# Trial by trial: a nanobody against a DUF488 domain-containing protein

The target is a DUF488 domain-containing protein from Wellingtonvirus.

Target sequence: MSTLRVYTIQMGKWRKAVDMGIPLLNITIKSGEAIFAPDWDFLMTYKDSAKGPEDEAAYTQAYAAKINRKLKEFPNKFSDIFNNSEIALACYCAEGKFCHRHLFVKVLKQLGTQLNIHVEYVGEIN

Starting nanobody: DVQLQESGGGLVQAGGSLRLSCAASGSVSSFLAMGWWRQAPGKEREFVARIYSDGEAYLADSVKGRFTISIDSAENTLALQMNRLKPEDTAVYYCFAISTIKYWGQGTQVTVSS

Co-folded model of the target and the binder:
């Protein structure tokens, strides 16, 4: 069974991933791969909220729904990620904050199961 | 799908110079960085130089002051200028590029005779 080792990183630290030889997937709305980014509407709903557990759950559900639609539309964009042995998921959120880059790690773990590929979350690159 | 093809390797006497080129089938501006690694017989592949998408370069200590890395966007190529070559620079030199995927060239042999 092959393994995909997954890191998370703040986009501003992108050189650290490159210096480690780790490919970087930018999952931000404007500068990154929009397929993997949140949609503006549910992102702004969360940002304008109290940011409590119910708001995180709503964001999580909306993001999962988007990802499921994009997986059906662009399956090769998702499977191509698994052509790597390691990858860093980049967004602008501060370390430790609730962020879709961590939700996307869970997406990759679920897809990895279907592809018979073990997905290991290694951690945040600092 | 991106392909990288190195050229410019060969045999050169110590103290000489050599210029390696790496042609990319995709646009060089699409990568976060491009660079060079090398592998000598019986050793692990080692970093030589990289150039980031903003034009900043970083070179290994062993080649600083002797090697220069550059991108020619018009020719869509990466280059490594190697001056004052030493026998210990003998290796297969690999072009690499990195974005959402890491790409490697096939390598070009550089041999530095004493």
């Amino acid at each position: 069974m092959s393994t995909l080792r997954v890191y998370t990183i703040q986009m501003g630290k992108w050189r650290k991933a490159v210096d480690m030889g780790i490919p970087l997937l930018n999952i931000t709305i404007k500068s990154g791969e929009a397929i993997f980014a949140p949609d503006w509407d549910f992102l702004m709903t969360y940002k304008d909220s109290a940011k409590g557990p119910e708001d995180e759950a709503a964001y999580t559900q909306a993001y999962a729904a988007k990802i499921n639609r994009k997986l059906k539309e662009f399956p090769n964009k998702f499977s191509d990620i698994f052509n790597n042995s390691e990858i860093a998921l980049a967004c602008y959120c501060a370390e430790g904050k609730f962020c879709h880059r961590h939700l996307f790690v869970k997406v990759l773990k679920q897809l990895g199961t279907q592809l018979n590929i073990h997905v290991e979350y290694v951690g945040e690159i600092n | 799908d991106v392909q990288l093809q190195e050229s410019g390797g060969g045999l050169v006497q110590a103290g000489g110079s050599l210029r390696l080129s790496c042609a990319a089938s995709g646009s060089v501006s699409s990568f976060l960085a491009m660079g060079w690694w090398r592998q000598a017989p019986g050793k692990e592949r080692e970093f030589v130089a990289r150039i980031y998408s903003d034009g900043e370069a970083y070179l290994a200590d062993s080649v600083k002051g002797r090697f220069t890395i550059s991108i020619d966007s018009a020719e869509n190529t990466l280059a490594l200028q190697m001056n004052r070559l030493k026998p210990e620079d003998t290796a297969v030199y690999y072009c690499f590029a990195i974005s959402t995927i890491k790409y490697w060239g096939q390598g070009t042999q550089v041999t530095v005779s004493s």

Every structure and every binding outcome described here is computed; nothing has been measured at the bench.

## Trial 1: Y52Q

Y52 sits in the nanobody's CDR2, counting residues sequentially along the chain. In the parent, here the starting design, it lies against the target's helix residues W14, R15, V18 and D19, and also hydrogen-bonds to D19. The mutation puts glutamine there.

Y52Q is predicted to be severely damaging, so the parent stays as it is. The model finds no placement it can trust, which leaves no new contacts to read. Glutamine is polar but has no aromatic ring, and that loss probably matters beside W14 and V18.

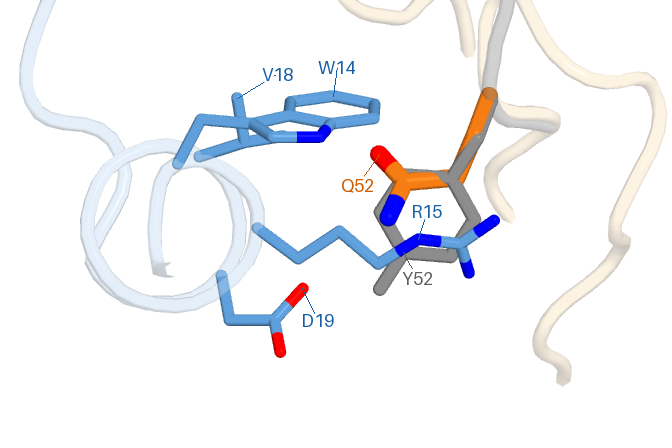
Close-up of Y52Q laid onto the earlier design's pose, with the old side chain in gray, the new one in orange and target residues W14, R15, V18 and D19 in blue. The close-ups each come from a single predicted structure, whose polar contacts are dashed; the discussion ignores those that don't recur across predictions.

## Trial 2: E56Q

E56 is also in CDR2. It rests on the target's R15 and forms a salt bridge with it. Glutamine is close in size to glutamate but carries no charge.

In silico, the mutation is neutral: it ranks level with the parent and is not carried forward. Q56 makes only slight contact with R15, and the salt bridge is gone. The likely reading is that this charge pair adds little here, perhaps because the binder's D54 also forms a salt bridge with R15.

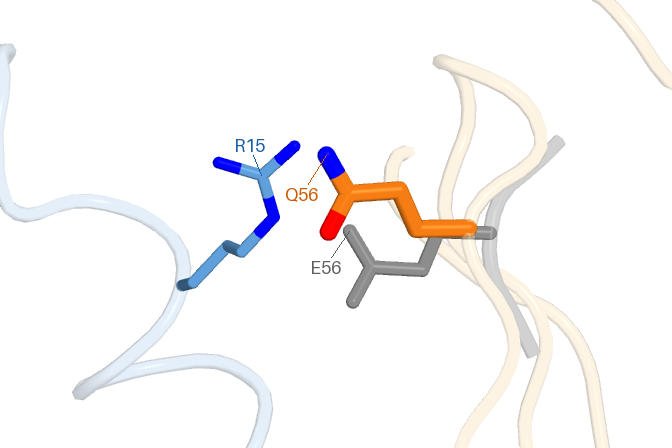
Close-up of E56Q, with the target's R15.

## Trial 3: T100S

Now to CDR3. T100 touches the target's strand residue L25, and its backbone hydrogen-bonds to N84 in a loop. Serine keeps the hydroxyl and drops a methyl group.

T100S is predicted to be advantageous, and it becomes part of the parent. S100 keeps both earlier contacts and adds a backbone-to-backbone hydrogen bond with L24. The smaller side chain may let the loop sit a little closer to the strand, though that is an inference.

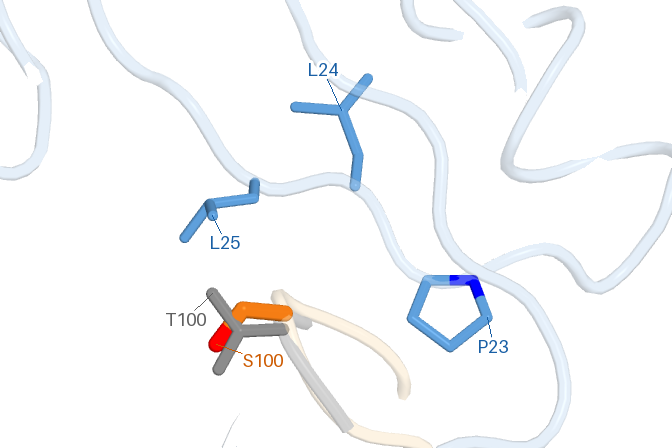
Close-up of T100S, with target residues P23, L24 and L25.

## Trial 4: Y52L

Back to Y52, which still lies against W14, R15, V18 and D19 and hydrogen-bonds to D19. Leucine offers a greasy side chain with neither a ring nor a hydroxyl.

The modelled interface deteriorates drastically, and the mutation is dropped. Again the model gives no reliable placement. Leucine could still suit V18, but it cannot hydrogen-bond to D19, so hydrophobicity alone is probably not enough at this position.

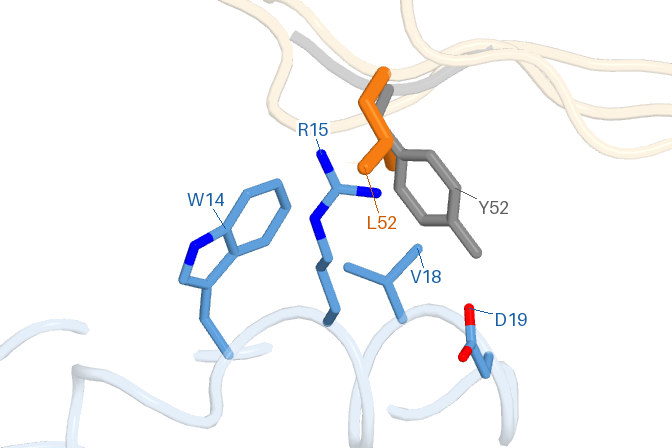
Close-up of Y52L laid onto the earlier design's pose, with target residues W14, R15, V18 and D19.

## Trial 5: E56D

E56 contacts R15 and pairs with its charge. Aspartate carries the same negative charge on a side chain one carbon shorter.

This one is predicted to be tolerated, with no real difference from the parent, which remains unchanged. D56 keeps both the contact with R15 and the salt bridge. Since the charge is the same and the contacts survive, a level result is what simple chemistry would suggest.

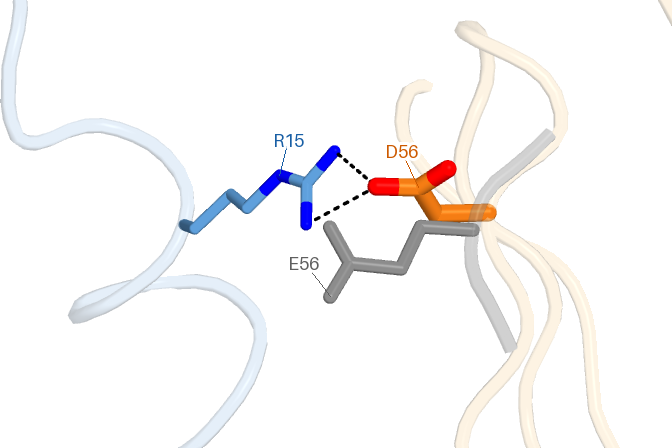
Close-up of E56D, with the target's R15.

## Trial 6: S100W

The parent now has serine at 100, where it touches L25, shares a backbone-to-backbone hydrogen bond with L24, and uses its backbone to hydrogen-bond to N84. Tryptophan is the largest side chain available.

S100W is predicted to weaken binding, plainly though not drastically, and S100 stays. Yet W100 keeps all of those contacts and gains new ones with the target's K77, D80 and I81. The contact list therefore doesn't explain the loss. One possibility is that accommodating so large a side chain costs more than the added contacts return.

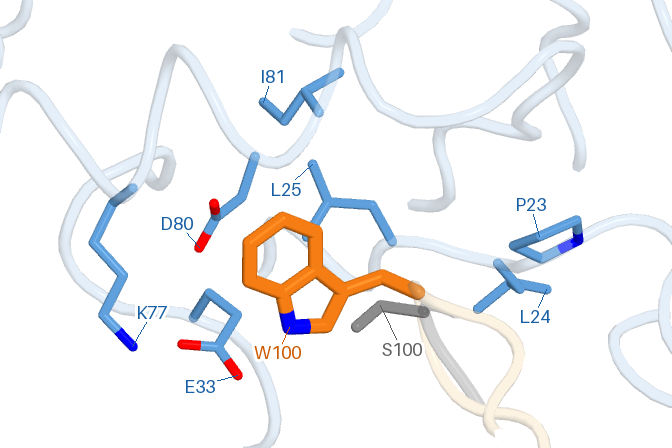
Close-up of S100W, with target residues P23, L24, L25, E33, K77, D80 and I81.

## Trial 7: Y52V

Y52 has the same partners as before: W14, R15, V18 and D19, with the hydrogen bond to D19. Valine is greasy like leucine, but smaller still.

The change far underperforms the parent in silico and is not kept. No dependable pose emerges. Valine has much less surface to offer W14 and no group that could hydrogen-bond to D19, so both losses may contribute.

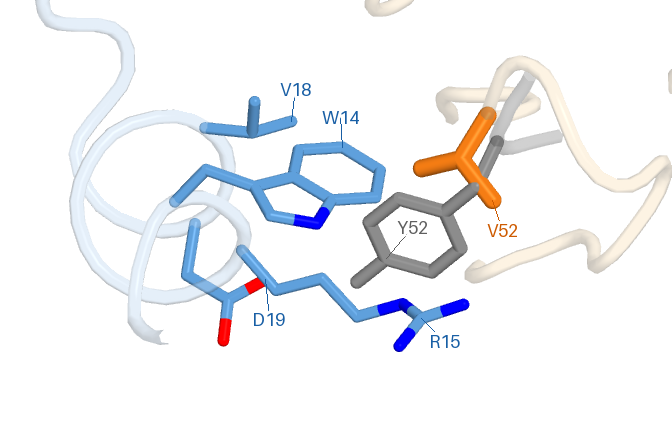
Close-up of Y52V, with target residues W14, R15, V18 and D19.

## Trial 8: I98A

I98, in CDR3, nestles against V18 at the target's helix and the loop residues G21, I22 and P23. Alanine keeps the nonpolar character but removes most of the side chain.

The prediction is severely deleterious, and I98 stays in the parent. The model cannot place the variant with confidence. Alanine is probably too small to fill the space that isoleucine occupies among these residues.

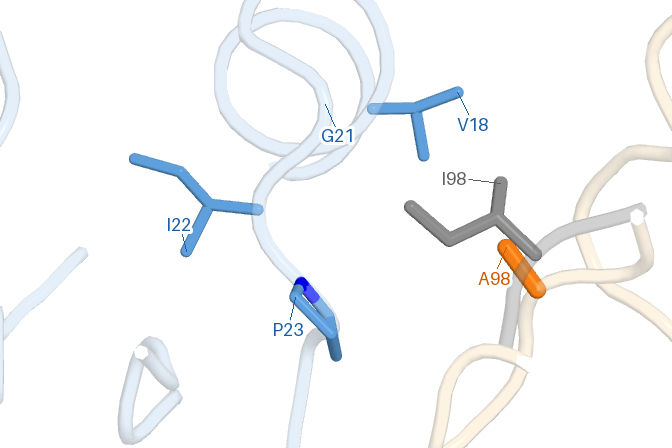
Close-up of I98A, with target residues V18, G21, I22 and P23.

## Trial 9: Y52W

Here Y52, with its contacts to W14, R15, V18 and D19 and its hydrogen bond to D19, gives way to tryptophan. This replacement is aromatic, and it can still hydrogen-bond.

Even so, Y52W is predicted to be highly damaging, and the parent keeps its tyrosine. There is again no pose worth reading. An aromatic ring is evidently not sufficient by itself in these predictions; tryptophan's larger size and different shape are the likeliest problem.

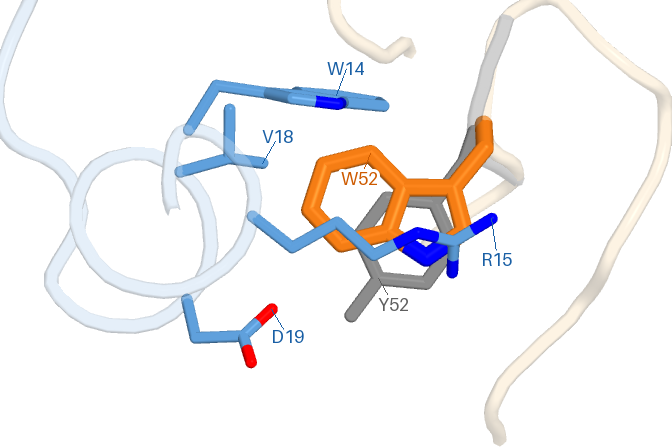
Close-up of Y52W laid onto the earlier design's pose, with target residues W14, R15, V18 and D19.

## Trial 10: Y52E

The same tyrosine, touching W14, R15, V18 and D19 and hydrogen-bonded to D19, is now replaced by glutamate. That brings a negative charge close to both R15 and D19.

Predicted binding weakens dramatically, and the mutation is set aside. The model offers no trustworthy arrangement. Glutamate could attract R15, but it would repel D19 and it lacks the aromatic ring, which is a plausible account of the loss.

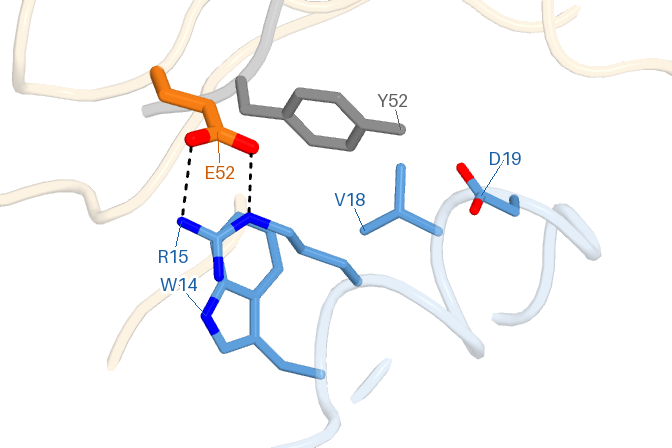
Close-up of Y52E, with target residues W14, R15, V18 and D19.

## Trial 11: L32Q

L32 is in CDR1, and it contacts W14, V18 and L24 on the target. Glutamine has a similar length but a polar end.

The modelled interface is far worse than the parent's, so leucine remains. Curiously, Q32 still touches all three residues. What changes is next door: the binder's I98 loses its contact with V18. A polar amide is probably a poor match for this largely nonpolar patch.

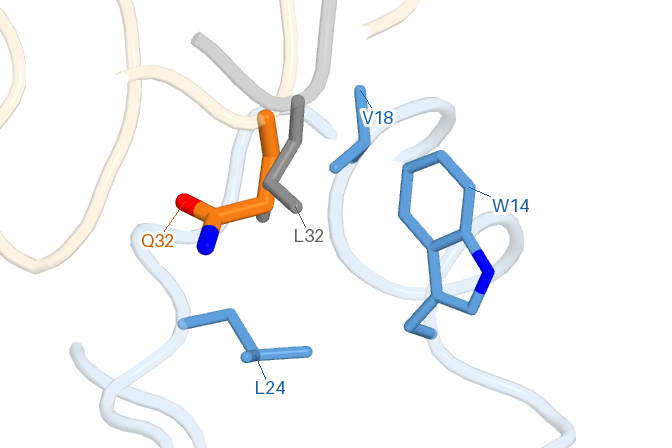
Close-up of L32Q, with target residues W14, V18 and L24.

## Trial 12: I98V

I98 contacts V18, G21, I22 and P23. Valine is about as conservative a swap as exists here: the same branched, nonpolar character, with one carbon fewer.

Small as it is, the mutation is predicted to be severely damaging, and it goes no further. V98 still reaches V18 and P23 but no longer touches G21 or I22. The missing carbon seems to matter, which suggests a close fit around isoleucine.

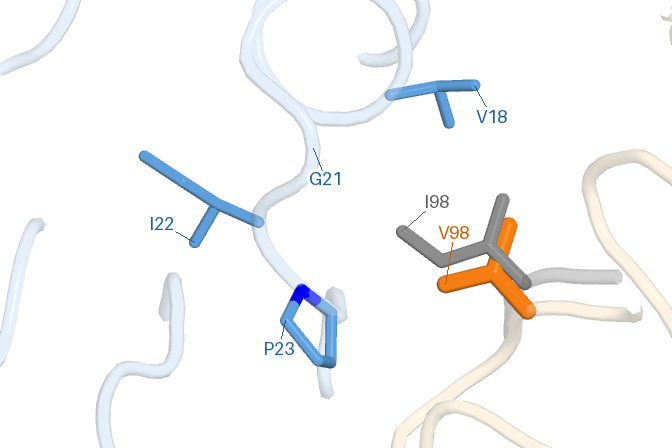
Close-up of I98V, with target residues V18, G21, I22 and P23.

## Trial 13: I98F

If smaller is one direction, this is the other. I98, set against V18, G21, I22 and P23, becomes phenylalanine, which is still nonpolar but bulkier and aromatic.

I98F drastically underperforms the parent in silico, and isoleucine stays. The model reaches no confident arrangement. The flat ring is probably too large, or the wrong shape, for the space between the helix and the loop.

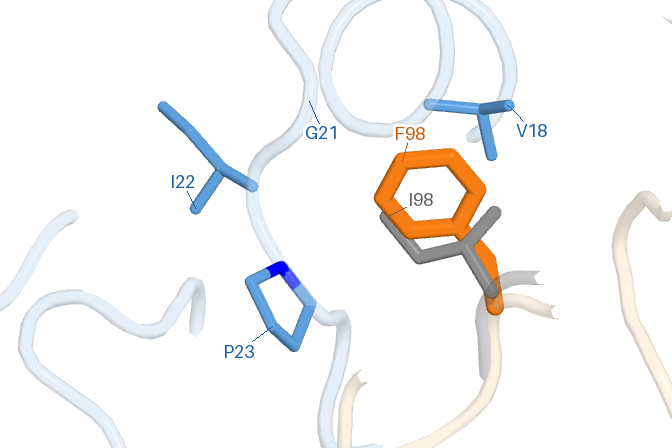
Close-up of I98F, with target residues V18, G21, I22 and P23.

## Trial 14: R50T

R50, in CDR2, lies against the target's D19 and forms a salt bridge with it. Threonine is shorter and uncharged.

The result is predicted to be strongly deleterious, and the parent holds. T50 has no lasting contact with the target at all. Losing a positive charge opposite an acidic residue is the natural explanation, although the shorter reach changes at the same time.

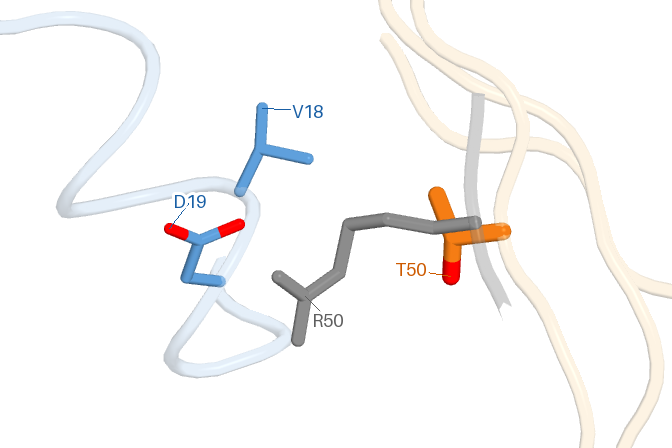
Close-up of R50T, with target residues V18 and D19.

## Trial 15: E56R

E56 returns, with its contact and salt bridge to R15. This time the replacement is arginine, which reverses the charge.

E56R is predicted to be profoundly damaging and is discarded. No reliable pose comes out of the model. Two arginines facing each other should repel, and D54's salt bridge with R15 could be disturbed too. Alongside the neutral glutamine and aspartate results, this suggests that position 56 can do without a negative charge but not accept a positive one.

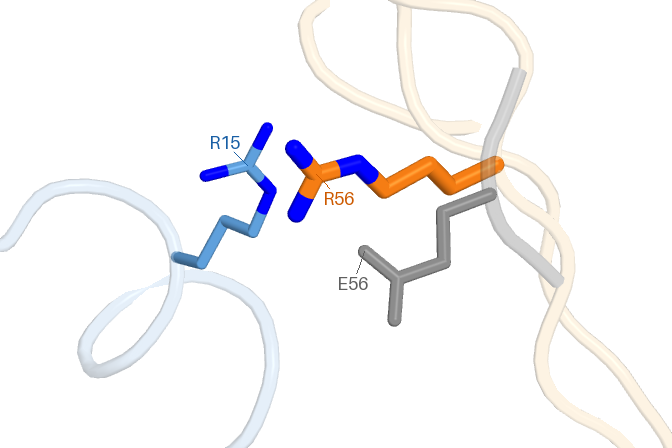
Close-up of E56R, with the target's R15.

## Trial 16: S53W

S53, in CDR2, only grazes the target's W14. Tryptophan would set a large aromatic side chain beside another.

The mutation is predicted to be plainly damaging, so serine is retained. W53 does make fuller contact with W14, so the contacts don't account for the loss. The added bulk may carry a cost that the contact list doesn't show.

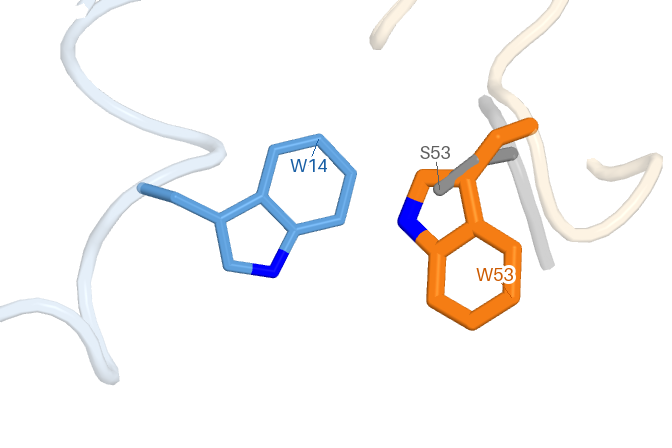
Close-up of S53W, with the target's W14.

## Trial 17: I101S

I101, in CDR3, makes only marginal contact with P23 and N84. Serine is smaller and polar.

I101S outperforms the parent in silico and is carried forward, alongside S100. The new residue has the same marginal contact with P23 and N84 as the old one. Nothing in the contacts explains the gain, so the reason stays open.

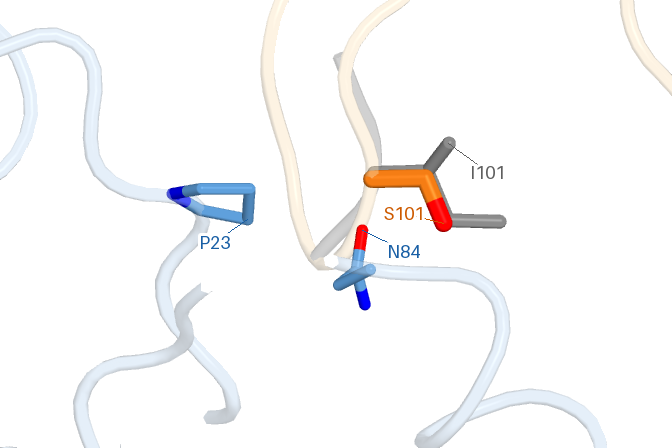
Close-up of I101S, with target residues P23 and N84.

## Trial 18: L32V

L32 touches W14, V18 and L24. Valine stays nonpolar but is one carbon shorter.

The predicted effect is severe weakening, and leucine stays in the parent. V32 keeps W14 and V18 but loses L24, while the binder's I98 again loses V18. The shorter side chain probably leaves this patch underfilled.

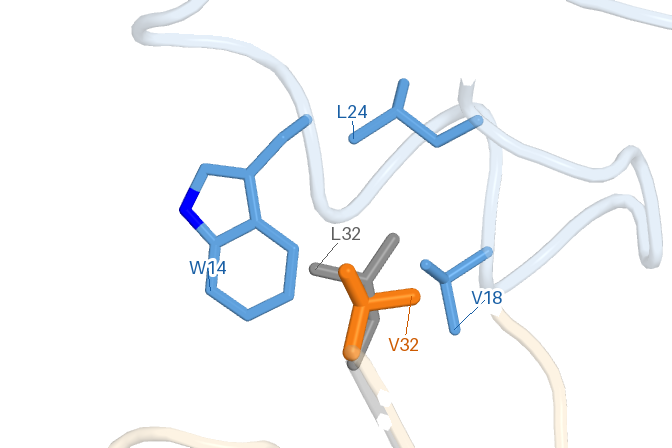
Close-up of L32V, with target residues W14, V18 and L24.

## Trial 19: I98Q

I98 sits against V18, G21, I22 and P23. Glutamine is longer and polar, able to hydrogen-bond where isoleucine cannot.

I98Q is predicted to be damaging, clearly but less severely than the other changes at this position, and the parent is kept. Q98 touches G21, and its side chain hydrogen-bonds to the backbone of I22. Contact with V18 and P23 is lost, and E56 no longer rests on R15. S100 gains a backbone-to-backbone hydrogen bond with L24, but the new hydrogen bonds apparently don't repay the lost nonpolar contact.

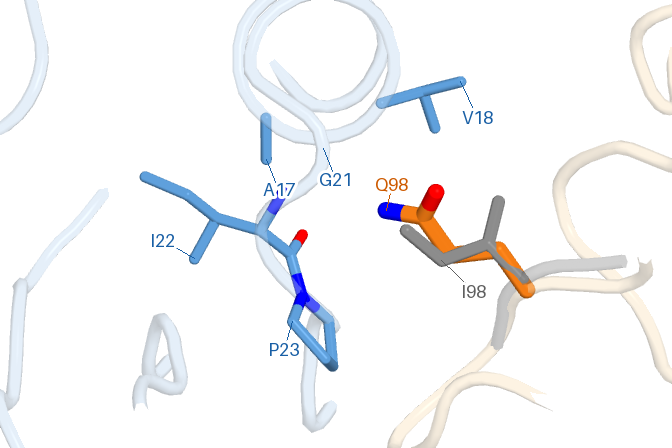
Close-up of I98Q, with target residues A17, V18, G21, I22 and P23.

## The final design: T100S/I101S

The overall best is the parent from trial 17, which carries T100S and I101S. It is predicted to be far better than the start, although its contacts are largely those the start already had.

Final nanobody: DVQLQESGGGLVQAGGSLRLSCAASGSVSSFLAMGWWRQAPGKEREFVARIYSDGEAYLADSVKGRFTISIDSAENTLALQMNRLKPEDTAVYYCFAISSSKYWGQGTQVTVSS

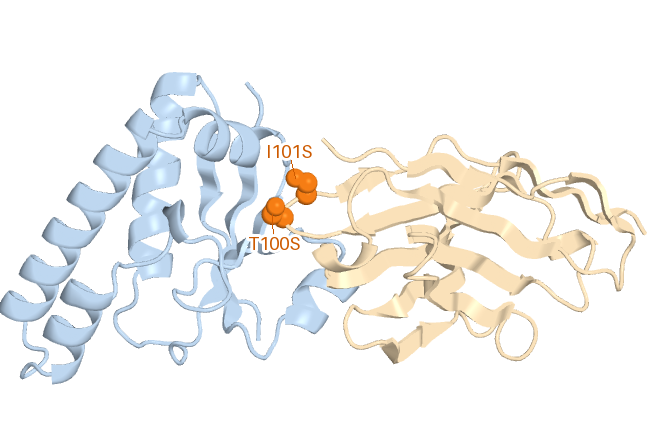
The whole final complex, with the target in pale blue, the binder in pale orange and the side chains that differ from the start as orange spheres.

## What this target wants from a binder

The predictions favor a nonpolar core flanked by charge. At 32, leucine suits W14, V18 and L24; the polar glutamine and the shorter valine both fare far worse. At 98, isoleucine suits V18 and the G21–P23 loop. Smaller, larger and polar replacements all lose, so this position looks demanding in both size and character.

Position 52 wants tyrosine specifically. Greasy, polar, acidic and even aromatic substitutes all fail badly, which suggests that its ring, size and hydrogen bond to D19 matter together, though no trial separates them.

For charge, keep a positive side chain at 50 to face D19; only threonine tests this. Near R15, position 56 accepts glutamate, aspartate or glutamine, but arginine should be avoided.

At 100 and 101, the predictions favor serine over the original threonine and isoleucine. The hydrogen bond to L24 that appears with T100S is absent from the final model, so it is a doubtful explanation for that gain. Tryptophan at 100 or 53 adds contacts yet loses ground, a reminder that more contact is not automatically better.

D54, S99 and K102 also make contacts in the final model: a salt bridge with R15, a backbone pairing with L24, and a side-chain hydrogen bond to the backbone of G21 along with contact to P23. None was varied, so keeping them is the cautious choice rather than a tested lesson.